# Nanobody design against a Rhodospirillales toxin-antitoxin repressor

A glutamate at the end of a helix, just ahead of a proline-containing loop, marks one face of the target, the cytotoxic translational repressor of a toxin-antitoxin stability system from Rhodospirillales.

Target sequence: MPTVTYRKTPLKVLRRMQPKTARAIRDKVAEITEAPSGQAHGVVKLAGRPGYRVCVGDWRVIFEMDGEALDVLDINTRGGAYKTRKRKRP

Starting nanobody (VHH): QVQLQESGGGLVQPGGSLRLSCAASGSISRILVMGWYRQTPGNQRELVATIFAFGFTTYADSLKGRFTISRENAENTVYLQMNSLKPEDTAIYYCKYILASSGGGYDSYWGQGTQVTVSS

Predicted structure:
């Protein structure tokens, strides 16, 4: 049975964001586990490490497939991981 | 109401290769995960590899680089390519499908198994 689990840190992030945004993230993650082959748009395999990312608005969701499960490892803003975005804003 | 049929097992010499196939038939709802497991006498079934609906794959750590899982989208078929086979790979290999159920949740189905024997 495919199970979606959230690690402690991303779960805390979800609890602090606006409810609409948190729902959009949870819905996207569920959609990934249930999407037909070739239709999980926006999912990218991470370079240099195991796992995948998907973007929901300005948020990056980092996850890994292990056995039959999807485990959400991290949720952060795209700006926090990419310095170019900060320097381009102003 | 799903039947899984494995094929491709058999006897092979060490260093050889085999390709296992598992085809699903019957009332096939949305397939979420397909996988291969193996079992030796006296032991639990152990995960070999899984492939998710999007083509994402996982492998048991001990098997990395020798086995490749793949699928045929249009035919509800999953494959396991096994290379550089060793006597320790001797086992019954089972496929498993996880499907979305009509009432929500998930249903799991197992094949009946195919024997792989790597002669020493």
């Amino acid at each position: 049975m495919p199970t979606v689990t959230y690690r402690k840190t991303p779960l805390k992030v979800l609890r602090r964001m606006q409810p609409k945004t948190a729902r959009a993230i949870r819905d996207k993650v569920a959609e990934i586990t249930e999407a037909p082959s070739g239709q999980a748009h926006g999912v990218v395999k991470l370079a240099g490490r195991p796992g995948y990312r998907v973007c929901v608005g300005d948020w990056r969701v980092i996850f890994e497939m292990d056995g039959e499960a999807l485990d959400v490892l991290d949720i952060n803003t795209r700006g926090g991981a990419y310095k170019t975005r900060k320097r381009k804003r102003p | 109401q799903v039947q899984l049929q494995e094929s491709g097992g058999g006897l092979v010499q060490p260093g050889g290769s085999l390709r296992l196939s598992c085809a699903a038939s019957g009332s096939i709802s949305r397939i979420l995960v397909m996988g291969w497991y193996r079992q030796t006498p006296g032991n639990q079934r152990e995960l070999v590899a899984t492939i998710f609906a999007f083509g994402f794959t996982t492998y048991a750590d001990s098997l990395k680089g020798r086995f490749t899982i793949s699928r045929e989208n249009a035919e509800n078929t999953v494959y396991l390519q096994m290379n550089s086979l060793k006597p320790e790979d001797t086992a019954i290999y089972y496929c498993k499908y996880i499907l979305a159920s009509s009432g929500g949740g998930y249903d799991s189905y197992w094949g009946q198994g195919t024997q792989v024997t790597v002669s020493s």

Every structure and binding outcome here was computed, not measured. Each variant was made by swapping residues in the template, the best design up to that point. Numbering is sequential along each chain and follows no antibody scheme.

## The nanobody's CDR loops

The first variant combined F54Y and F56L in CDR2 and ranked lower than the starting template. It added a hydroxyl to one ring and replaced the other with an aliphatic side chain. Neither design could be placed reliably on the target, so contacts could not explain the drop.

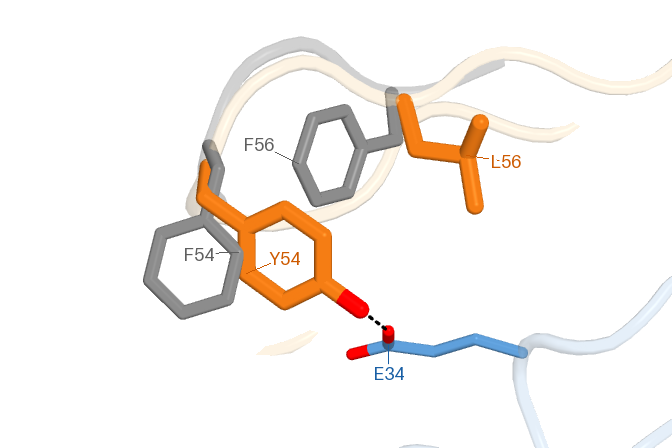
F54Y and F56L near target E34, with the old binder laid onto the new pose, old side chains in gray, new ones in orange and target residues in blue. The close-ups each come from a single predicted structure, whose polar contacts are dashed; the description keeps to bonds found in a majority of the models.

Y106L in CDR3 left the ranking about the same. Trading a phenol for a smaller hydrophobic group did not settle the binding position, and the swap was not kept.

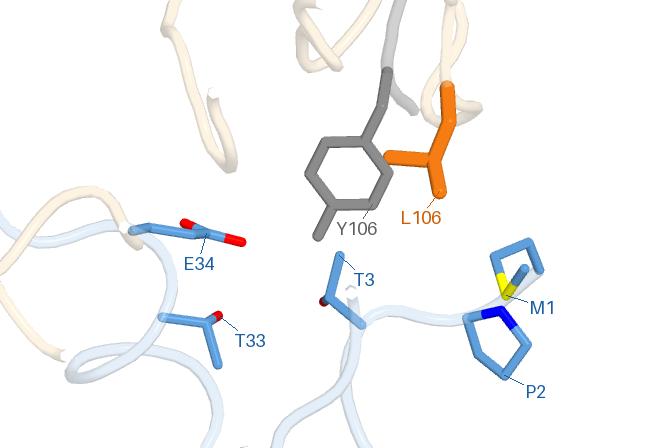
Y106L with target M1, P2, T3, T33 and E34.

With L32T in CDR1, predicted affinity was lower. Threonine is shorter and more polar than leucine, but with the docking still uncertain, no particular contact could be blamed.

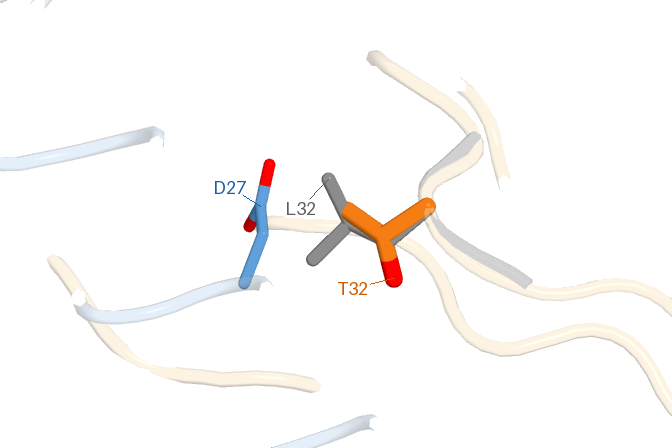
L32T near target D27, with the old binder laid onto the new pose.

The CDR3 pair Y106D and S108I ranked worse. It replaced a ring with an acid and a small polar residue with a branched hydrophobic one, again without a dependable pose.

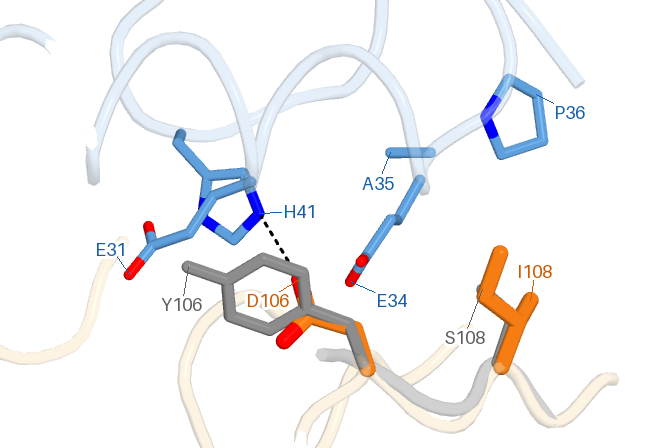
Y106D and S108I near target E31, E34, A35, P36 and H41, with the old binder laid onto the new pose.

F54D in CDR2, together with K96Q in CDR3, was expected to hurt. Both swaps made the nanobody more negative, but its placement stayed unresolved and their effects could not be separated. The starting design remained the template.

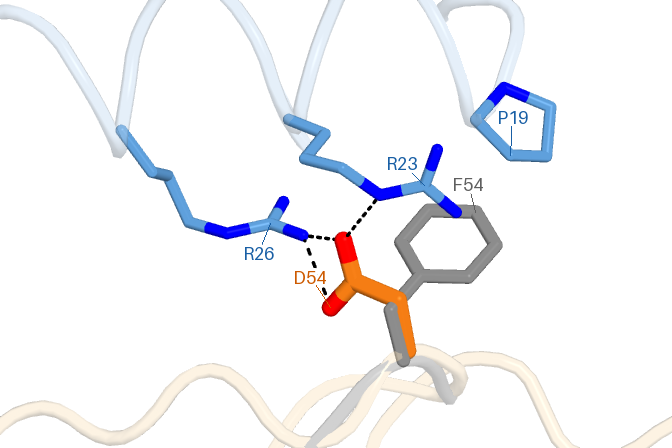
F54D near target P19, R23 and R26, with the old binder laid onto the new pose.

## The target's M65–A69 turn and helix end

F52W and T58S, both in CDR2, ranked far higher and gave a new template with a defined pose. The nanobody's W52 lay against target P2, T33, M65, E68 and A69 and hydrogen-bonded to the G67 backbone. Its S58 touched target M65 and D66 and hydrogen-bonded to the backbone of M65 and G67. A broad indole and a small hydroxyl plausibly suited this turn, where glycine leaves the main chain accessible, though this variant alone could not divide the credit.

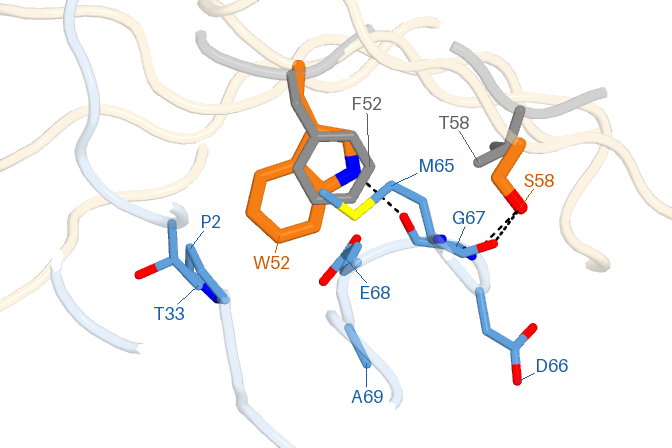
F52W and T58S with target P2, T33 and M65 through A69.

A100K in CDR3 raised predicted affinity and was carried forward. The alanine had made no lasting contact, whereas the lysine reached target E34 at the helix end, lying along it and forming a salt bridge. That charge pairing apparently outweighed the loss of the nanobody's A53 backbone hydrogen bond to target S37 and of its F54 contact with target T33.

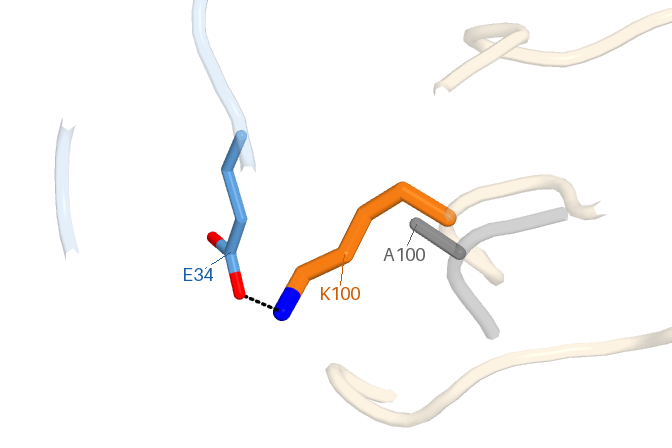
A100K with target E34.

A variant carrying A53L and S58F ranked lower. In the nanobody, L53 rested on target A35 and P36, which alanine had only grazed, and F58 covered target M65, D66 and G67 but gave up serine's hydrogen bonds. Packing also increased elsewhere, so added contact seemed a poor exchange for those bonds, although either swap could have been responsible.

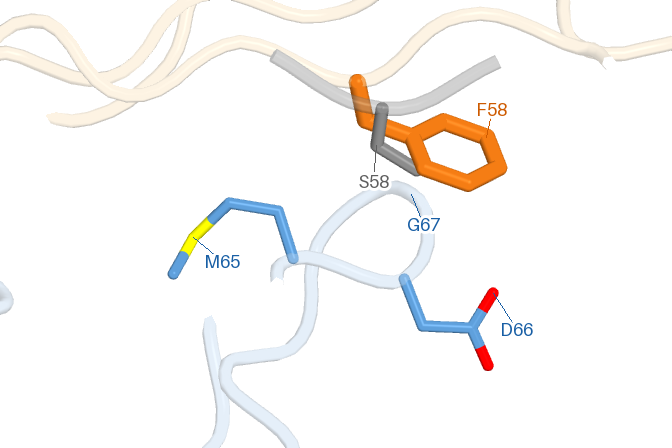
S58F with target M65, D66 and G67.

## The target's A35–S37 loop, turn and N-terminus

F54I ranked better and joined the template. The phenylalanine had contacted target I32, A35 and A40. Of these, isoleucine kept only A35, but it also formed a main-chain hydrogen bond with that residue. The nanobody's A53 gained a similar bond to target S37, and its L32 met target P2. The smaller side chain probably let CDR2 settle backbone to backbone against the target loop.

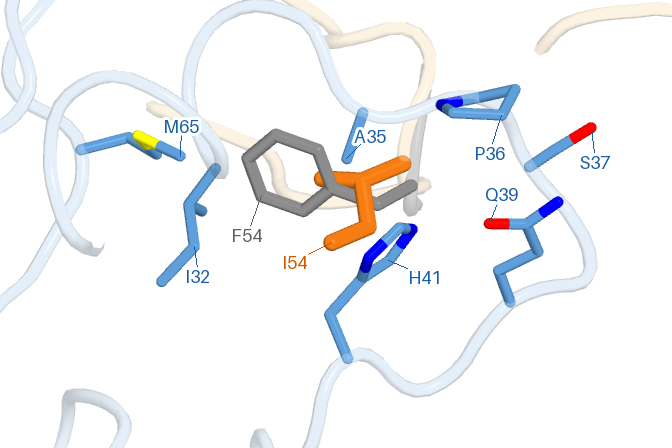
F54I with target I32, A35, P36, S37, Q39, H41 and M65.

Pairing S58T with Y106S made predicted affinity far lower. Threonine kept the hydrogen bond to the target's G67 backbone but lost the one to M65, along with the D66 contact. In CDR3, tyrosine had lain against target M1 and P2 and hydrogen-bonded to E34, while serine engaged only M1, including its backbone. Either set of losses could have mattered.

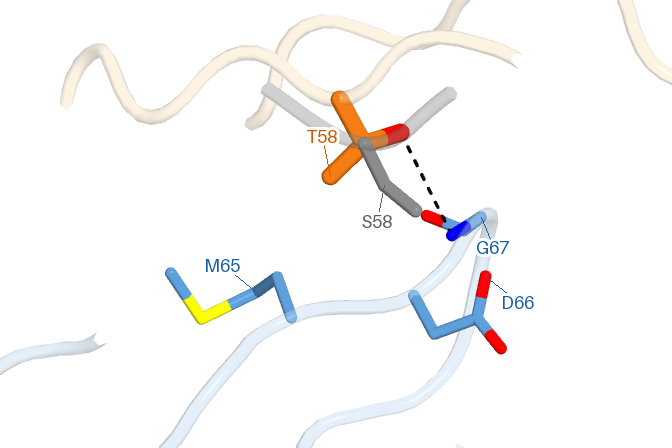
S58T with target M65, D66 and G67.

When Y106S came with V33I in CDR1, the ranking was essentially unchanged, and the template stayed. Serine again gave up target P2 and E34, while isoleucine contacted P2 and E68, where valine had merely brushed P2. This pointed to S58T as the likelier cause of the previous drop, unless V33I was offsetting a real cost of Y106S.

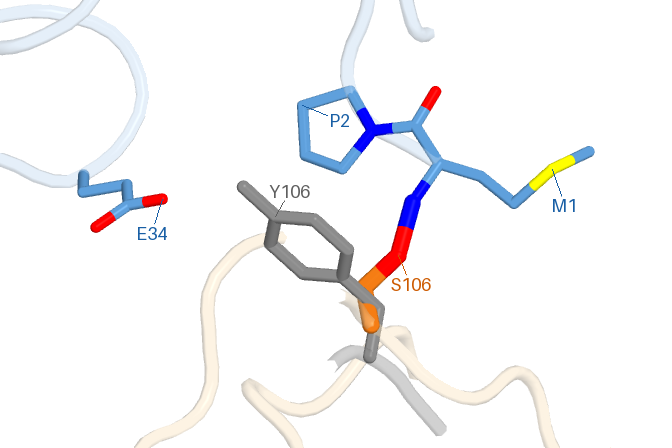
Y106S with target M1, P2 and E34.

## CDR1 and CDR2 around the target's E34

L32M ranked worse. The nanobody's leucine had spanned target P2 and E34, and methionine retained only E34. A branched side chain may have filled the space between the N-terminus and the helix better than a flexible, linear one.

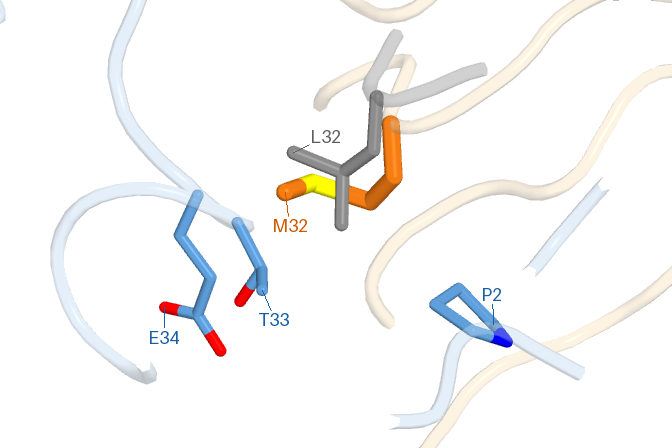
L32M with target P2, T33 and E34.

I54D plus S58T ranked far lower, and the nanobody no longer docked convincingly. Aspartate put a charge where isoleucine had met the nonpolar target A35, and threonine added a methyl where serine had fitted against the turn. Both were plausible liabilities, but there were no reliable new contacts to tell them apart.

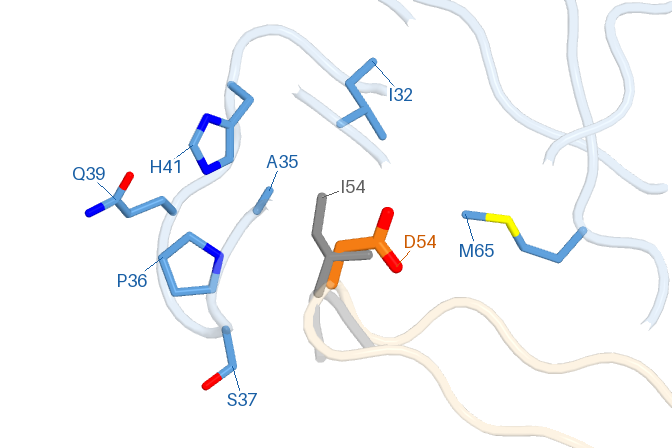
I54D near target I32, A35, P36, S37, Q39, H41 and M65, with the variant laid onto the earlier design's pose.

The CDR1 swap R30V was expected to hurt. Arginine had formed a salt bridge with target E34, whereas valine only skimmed P36. The nanobody's A53 gained contact with target P36, but the main-chain bonds to target A35 and S37 disappeared, as did the contact between its L32 and target P2. The salt bridge may therefore have helped hold the neighboring loops in register.

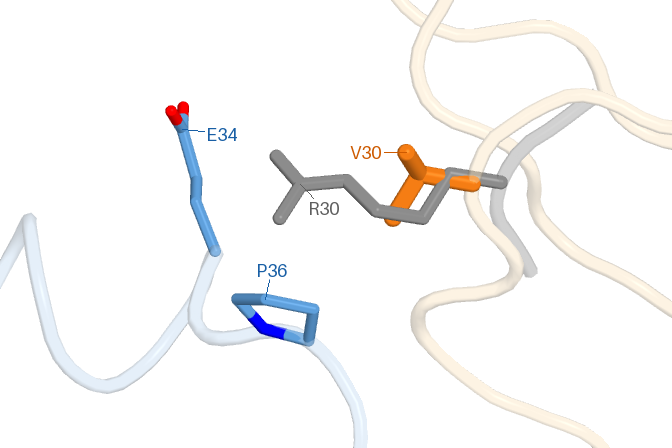
R30V with target E34 and P36.

Together, L32M and S58Y ranked far worse. Methionine again lost target P2, and tyrosine lay across target M65, D66 and G67 without serine's hydrogen bonds. Since L32M alone had cost less, the ring at nanobody position 58 probably added to the damage.

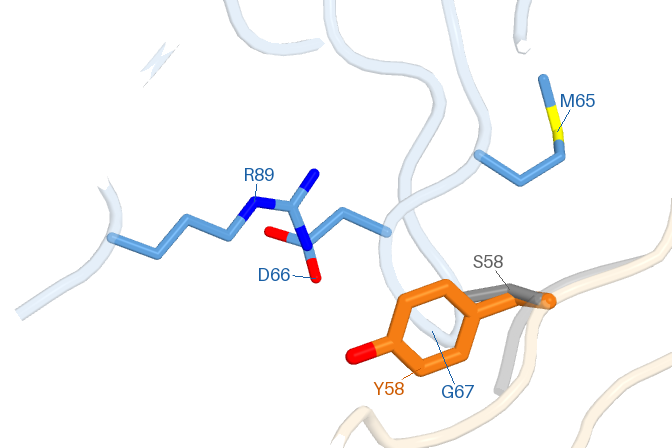
S58Y with target M65, D66, G67 and R89.

## The surface around the target's P2 and T33

For W52Q with I54V, predicted affinity was far lower. The nanobody moved to a different pose, in which glutamine touched target T5 and hydrogen-bonded to the V4 and Y6 backbone, while valine met target K8 and L11. The smaller side chains apparently could not hold CDR2 against the turn and the A35 loop, though neither swap was isolated.

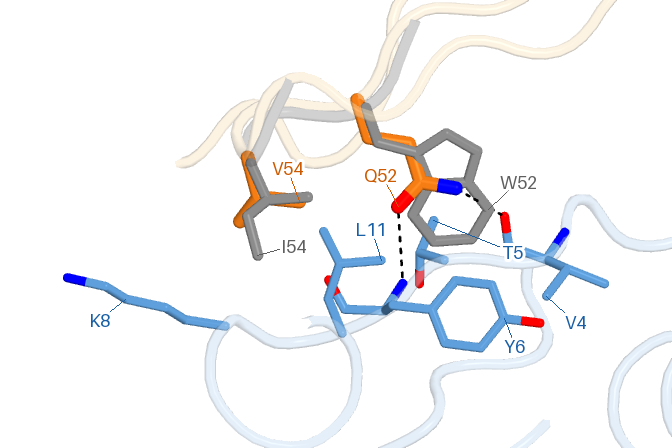
W52Q and I54V with target V4, T5, Y6, K8 and L11, with the old binder laid onto the new pose.

The single reversion W52F ranked far worse. Phenylalanine still contacted target T33, M65, E68 and A69, but it lost P2 and the hydrogen bond to the G67 backbone. This isolated the value of tryptophan in the template, most likely owed to its greater reach and its ring NH donor.

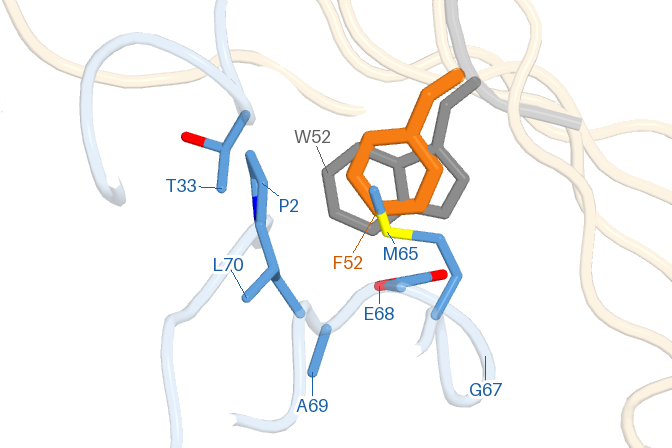
W52F with target P2, T33, M65 and G67 through L70.

L32T, now made in the current template, ranked lower. Threonine kept target P2 but lost E34, and the salt bridge from the nanobody's R30 to that glutamate also went. Of the side chains tried at position 32, only leucine reached both target residues, which may explain its advantage.

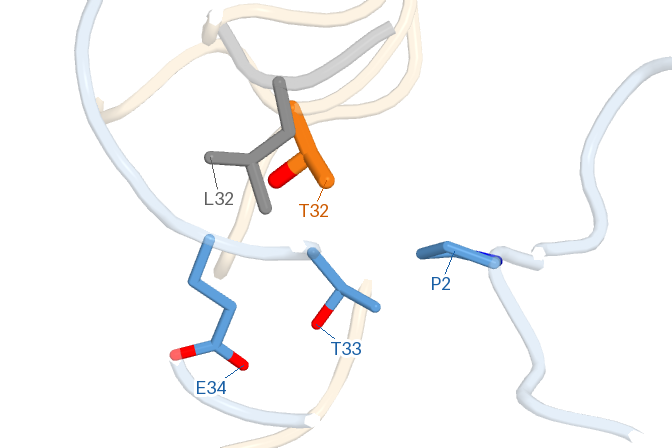
L32T with target P2, T33 and E34.

## The whole interface

The best design carried F52W, F54I, T58S and A100K. It ranked far higher than the start, and its predicted interface was moderately confident.

Final sequence: QVQLQESGGGLVQPGGSLRLSCAASGSISRILVMGWYRQTPGNQRELVATIWAIGFTSYADSLKGRFTISRENAENTVYLQMNSLKPEDTAIYYCKYILKSSGGGYDSYWGQGTQVTVSS

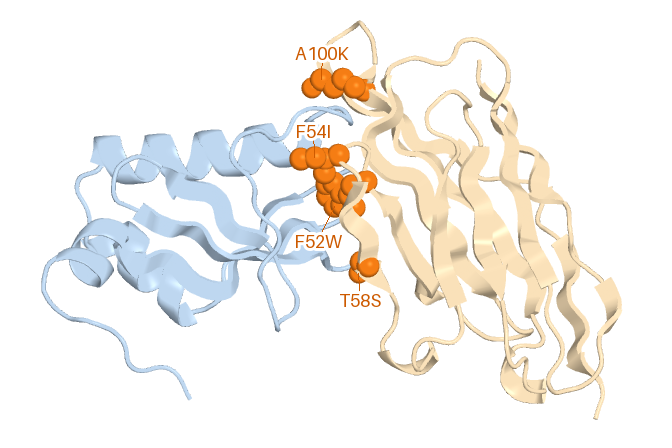
The final complex, with the target in pale blue, the nanobody in pale orange and the side chains that differ from the start as orange spheres.

The predictions favored a binder centered on CDR2. That meant tryptophan at position 52, spanning target P2, T33 and the turn while bonding to the G67 backbone, and serine at 58, bonding to the turn's main chain. At 54 they favored the compact, hydrophobic isoleucine, which accompanied backbone pairing with target A35 and S37. The nanobody's F56 covered a hydrophobic patch of target V43, Y52, F63 and M65, though it was never changed alone.

Around this core, the favored design met the target's acids with positive charges and hydroxyls. Target E34 was held by the nanobody's R30, K100 and Y106, with L32 bridging across to target P2. Target E68 paired with the nanobody's K96 and Y37, while its I98 lay against target P2 and E68, and its L47 and T50 met target G67. None of this latter group was varied singly.

The predictions argued against shrinking the binder's W52, removing the charge at 30, or replacing L32 with methionine or threonine. On the weaker evidence of paired swaps, they also disfavored aspartate at 54 and threonine or an aromatic ring at 58. Overall, they favored side chains that preserved hydrogen bonds to the target's backbone and salt bridges to its E34 over those that merely added bulk.